Nanobody variants against a Lactococcus ArsR family transcriptional regulator

Target, the ArsR family regulator: MITIYYRNSCLSSRKAINWLNDHHIPYRKCSIDCVSSEDLSYMLRLTENGIDDIVKSTKRCTEDLYRKILRLQQMHFNEAVVYLSENAELLQTPLIVDHNKFLVGYHSENIRQFAPRYYRMSSIFLHQYKRQN

Starting nanobody, numbered sequentially along the chain: EVQLVESGGGLVKPGGSLRLSCAASGFTISSYVTAWFRQAPGKEREFVSAITRDGSTDYADSVKGRFTISRDNAKNSLYLQMNSLRAEDTAVYYCARSNLSFPVRDPEVFDYWGQGTLVTVSS

All structures and binding outcomes here are computed predictions, not measurements.

1. The starting nanobody is the first template, or running best. Its S101 hydrogen-bonds to target R28 and D39, and its D106, also in CDR3, forms a salt bridge with target R45. Is predicted binding diminished in the S101D/D106F mutant? Result: Yes, greatly. No reliable complex emerges. Aspartate may repel target D39, and phenylalanine cannot keep the salt bridge.

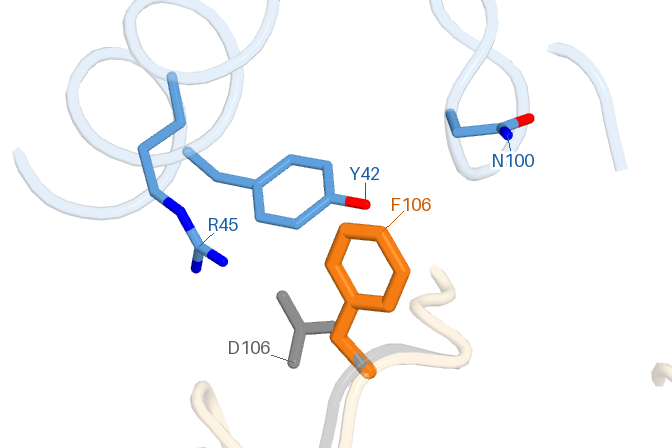
D106F overlaid on the template's pose near target Y42, R45 and N100, with the old side chain gray, the new orange and the target blue. Throughout, dashed lines are the polar contacts of just the one model drawn; only those that persist from model to model count as bonds in the text.

2. In CDR3, P103 grazes target M1, R28 and H99, while E108 pairs with target R45. Can P103I/E108D be regarded as beneficial for modelled binding? Result: Yes, highly, and this becomes the template. I103 only brushes target H99, both salt bridges to R45 disappear, and binder T52 settles against target R28. These contacts do not readily explain the gain.

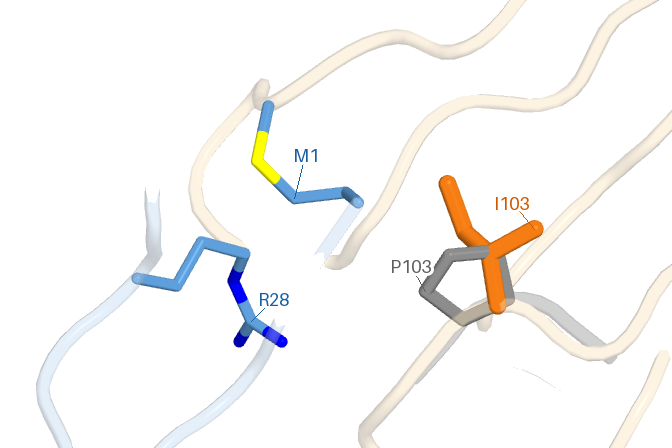
P103I beside target M1 and R28.

3. Binder L100 rests against target helix residues E38 and Y42, while S101 bonds to target R28 and D39. Is L100S/S101R predicted to be better, worse or tied? Result: Far worse. The nanobody has no dependable placement. Serine probably gives up nonpolar contact, and arginine may crowd the space beside target D39.

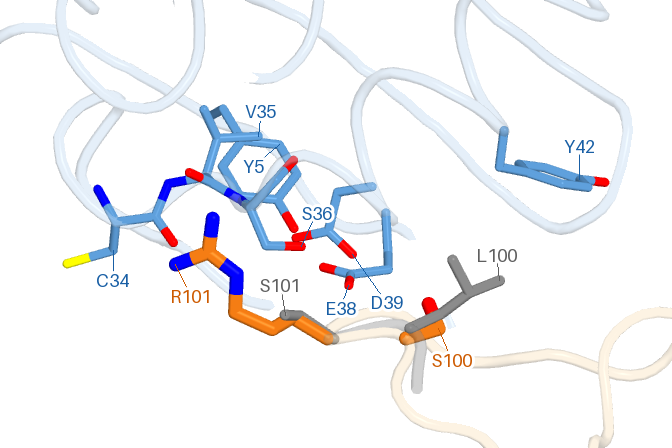
L100S and S101R overlaid on the template's pose near target Y5, E38, D39 and Y42.

4. T52 in CDR2 touches target R28, and binder L100 touches target E38 and Y42. Is computed binding diminished by T52S/L100I? Result: Yes, diminished. I100 keeps both partners, but S52 and binder S56 let go of target R28, as does the salt bridge from binder D54. Despite new polar contacts from binder S101 and D106, losing threonine's methyl group may loosen CDR2.

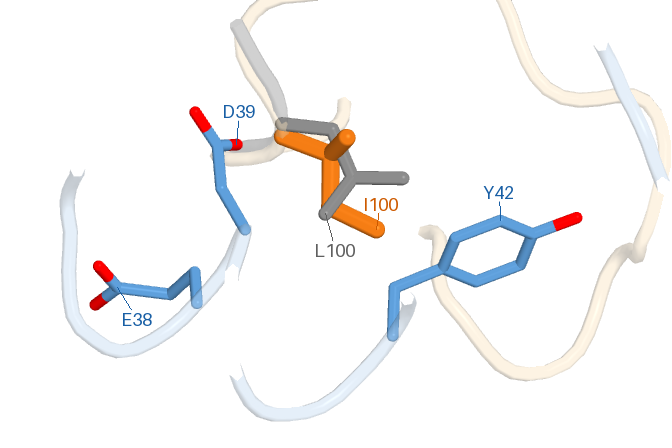
L100I beside target E38, D39 and Y42.

5. Binder S101 bonds to target R28 and D39, while R105 lies against target H99 and bonds to it through the backbone. Is S101L/R105H expected to benefit binding? Result: No, it is very detrimental. No convincing arrangement is found. Leucine is bulky and lacks serine's hydroxyl, a plausible cause, though histidine may contribute.

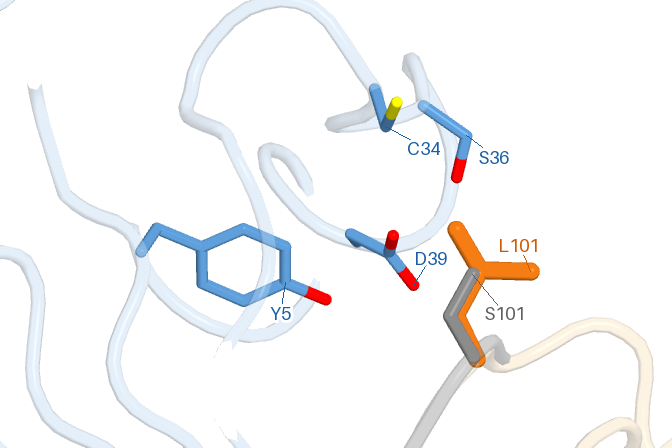
S101L overlaid on the template's pose near target Y5, C34, S36 and D39.

6. Binder L100 meets target E38 and Y42, and R105 meets target H99. Which tag fits the prediction for L100I/R105Y: better, worse or tie? Result: Better, and both swaps enter the template. Both positions keep their contacts, while binder D58 gains packing against target M1 and S101 a hydrogen bond to target Y5. Tyrosine's ring may suit the histidine better than charged arginine does.

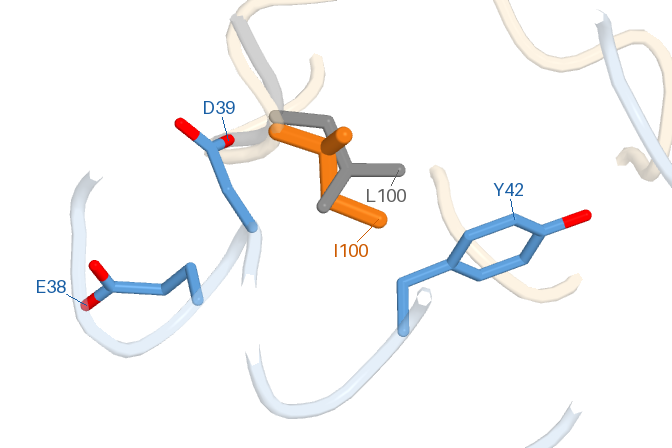
L100I with target E38, D39 and Y42.

7. Binder T52 leans on target R28, and I103 skims target M1 and H99. Does T52S/I103G diminish predicted binding? Result: Yes, sharply. The complex becomes uncertain. Glycine may make CDR3 too flexible, though T52S now appears in two losing mutants and could share the blame.

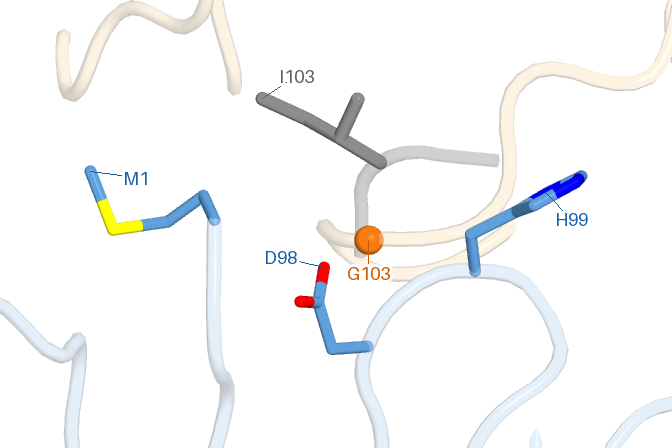
I103G overlaid on the template's pose near target M1, D98 and H99.

8. Binder Y105 sits against target H99, whereas F110 in CDR3 makes no lasting target contact. Can Y105W/F110Y be considered beneficial for computed binding? Result: No, it is strongly detrimental. No trustworthy pose remains. Tryptophan may be too large here, or the added hydroxyl at 110 may disturb the loop.

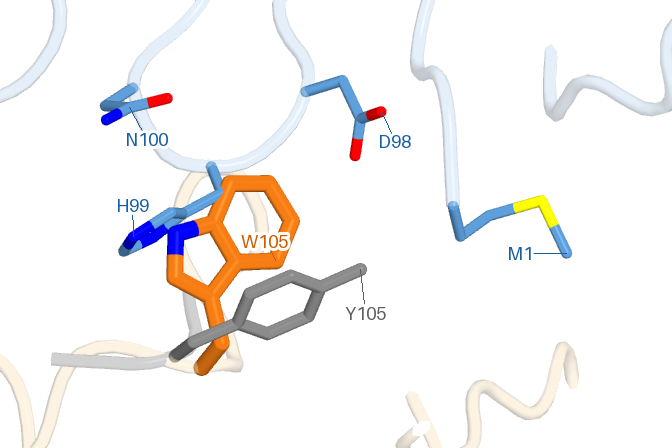
Y105W overlaid on the template's pose near target M1, D98, H99 and N100.

9. S56 in CDR2 lightly touches target R28, and binder Y105 contacts target H99. Does S56D/Y105R rate as better, worse or a tie in the prediction? Result: Far worse. D56 gains a salt bridge to target R28 and R105 retains H99, but binder D58 loses target M1 and F102 loses target M43. The extra charge pair apparently cannot offset those losses.

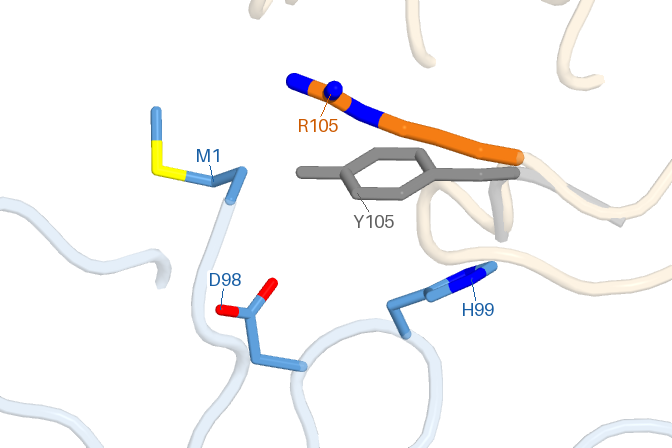
Y105R beside target M1, D98 and H99.

10. D54 in CDR2 forms a salt bridge with target R28, and binder S101 bonds to target Y5, R28 and D39. Is modelled binding diminished in the D54Q/S101R mutant? Result: Yes, severely. The binder cannot be placed with confidence. Neutral glutamine removes the charge pair, and arginine again may be too bulky at 101.

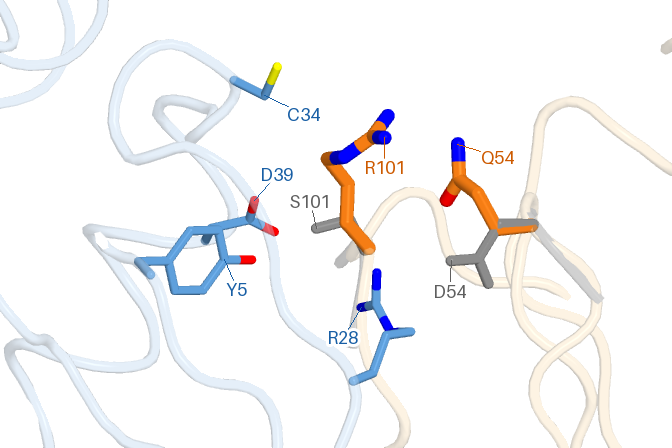
D54Q and S101R overlaid on the template's pose near target Y5, R28, C34 and D39.

11. The hydroxyl of binder S101 bonds to target Y5 and D39, and V104 rests on target Y42. Is S101G/V104A beneficial for predicted engagement? Result: No, it is about neutral, and the template stays. G101 keeps the backbone bonds to target R28 and D39, and A104 still reaches Y42. Small size at 101 therefore seems to matter more than the hydroxyl.

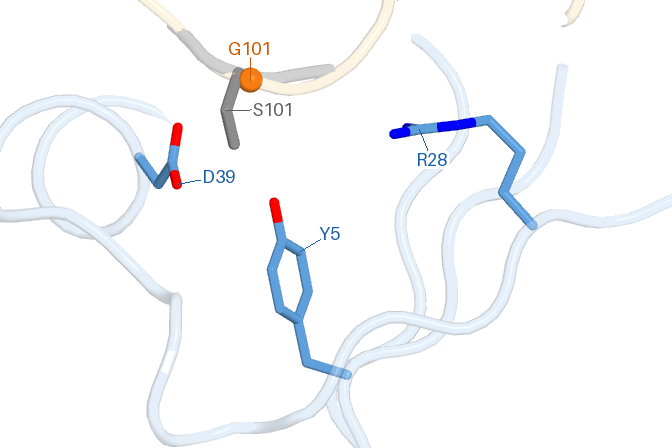
S101G beside target Y5, R28 and D39.

12. D58 in CDR2 bonds to the backbone of target M1 but lies near the like-charged target D98, while binder Y105 contacts target H99. Is D58E/Y105R computed to be better, worse or tied? Result: Far worse. E58 still touches M1 without the hydrogen bond, and R105 has no stable partner. Binder S101 and F102 lose target Y5, and F102 gains a backbone bond to M1, suggesting an unfavorable shift of CDR3.

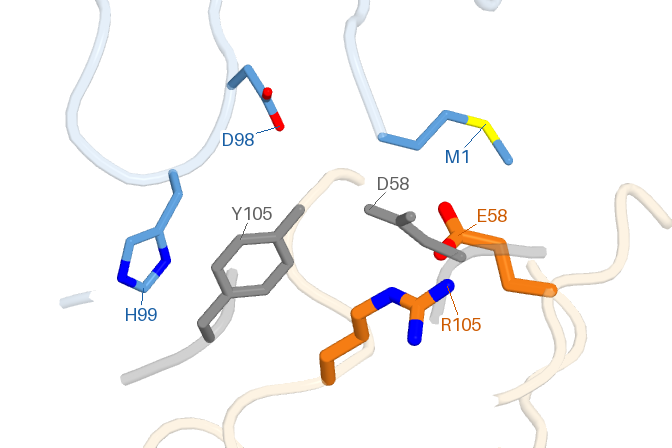
D58E and Y105R beside target M1, D98 and H99.

13. Binder I100 lies against target E38 and Y42, and Y105 against target H99. Is predicted binding diminished by I100L/Y105S? Result: No, it is enhanced, giving a new template. L100 keeps the same partners. Target H99 gains a side-chain hydrogen bond from S105, a backbone bond from binder I103 and contact with framework F47. Small, polar serine probably lets the histidine nestle closer.

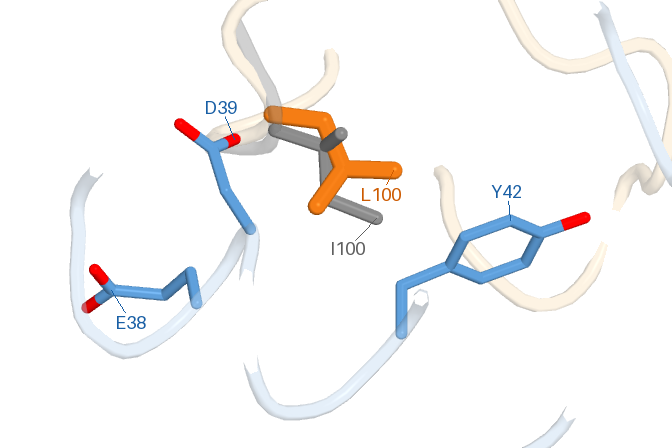
I100L beside target E38, D39 and Y42.

14. Binder D54 pairs with target R28, and F102 in CDR3 nests among target T3, Y5, D39, Y42, M43 and V97. Can D54W/F102L be expected to benefit binding? Result: No, it is highly detrimental. W54 touches R28 without a salt bridge, and L102 loses Y5, Y42 and M43. Leucine likely underfills the pocket, although CDR2 also sheds contacts.

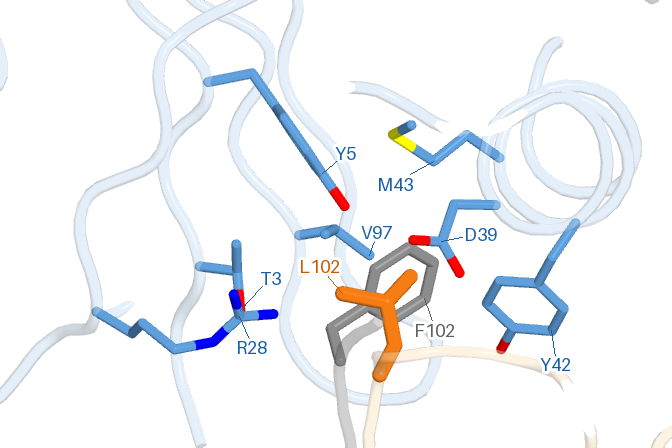
F102L among target T3, Y5, R28, D39, Y42, M43 and V97.

15. Binder V104 presses on target Y42, while D106 just reaches target R45. How should modelled binding of V104N/D106Q be tagged: better, worse or tie? Result: Far worse. N104 adds hydrogen bonds to target Y42 and H99, Q106 grazes target Y42 and N100, and binder D108 pairs with R45. The contacts do not explain the drop, though burying a polar amide may be costly.

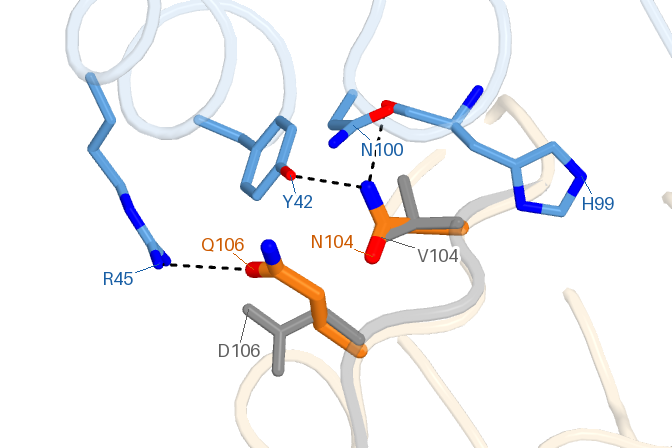
V104N and D106Q beside target Y42, R45, H99 and N100.

16. The hydroxyls of binder S101 and S105 bond to target D39 and H99, respectively. Does S101R/S105T diminish computed binding? Result: Yes, greatly. R101 keeps its backbone bonds but loses the side-chain bond, and T105 touches H99 without hydrogen-bonding to it. Arginine probably fits poorly, and threonine's branch may misalign the hydroxyl.

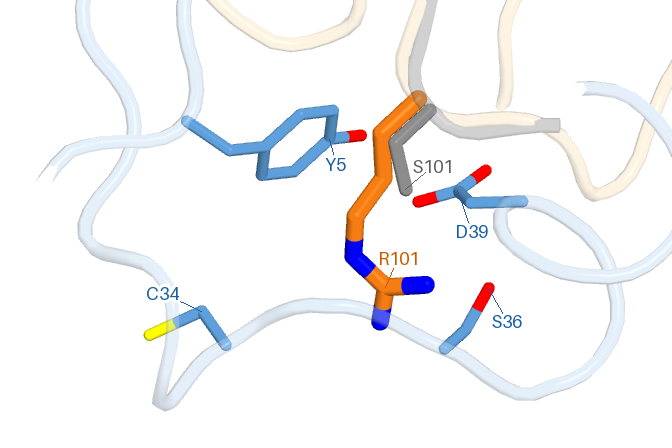
S101R beside target Y5, C34, S36 and D39.

The best design overall is mutant 13, which carries P103I, R105S and E108D and is predicted to bind far better than the start.

Final sequence: EVQLVESGGGLVKPGGSLRLSCAASGFTISSYVTAWFRQAPGKEREFVSAITRDGSTDYADSVKGRFTISRDNAKNSLYLQMNSLRAEDTAVYYCARSNLSFIVSDPDVFDYWGQGTLVTVSS

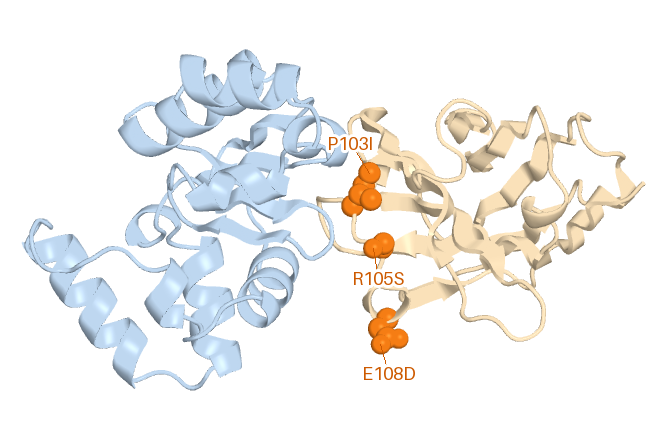
The final complex, with the target pale blue, the binder pale orange and side chains that differ from the start as orange spheres.

The predictions favor an interface centered on CDR3. It wants leucine or isoleucine at 100 against target E38 and Y42, a small residue at 101 whose backbone can reach target R28 and D39, phenylalanine filling the pocket at 102, and a compact nonpolar residue at 104 on target Y42. At 105, serine is favored over arginine beside target H99, the only difference between mutants 13 and 2. I103 and D108 are favored as a pair. In CDR2, the preferred designs keep T52, D54 and S56 around target R28, and D58 against target M1.

Because swaps come in pairs, individual blame is tentative. Still, the predictions argue against bulk or charge at 101, a smaller residue at 102, glycine at 103 and removing the acid at 54. They also caution against simply adding salt bridges or hydrogen bonds, since several mutants gain these and fare worse.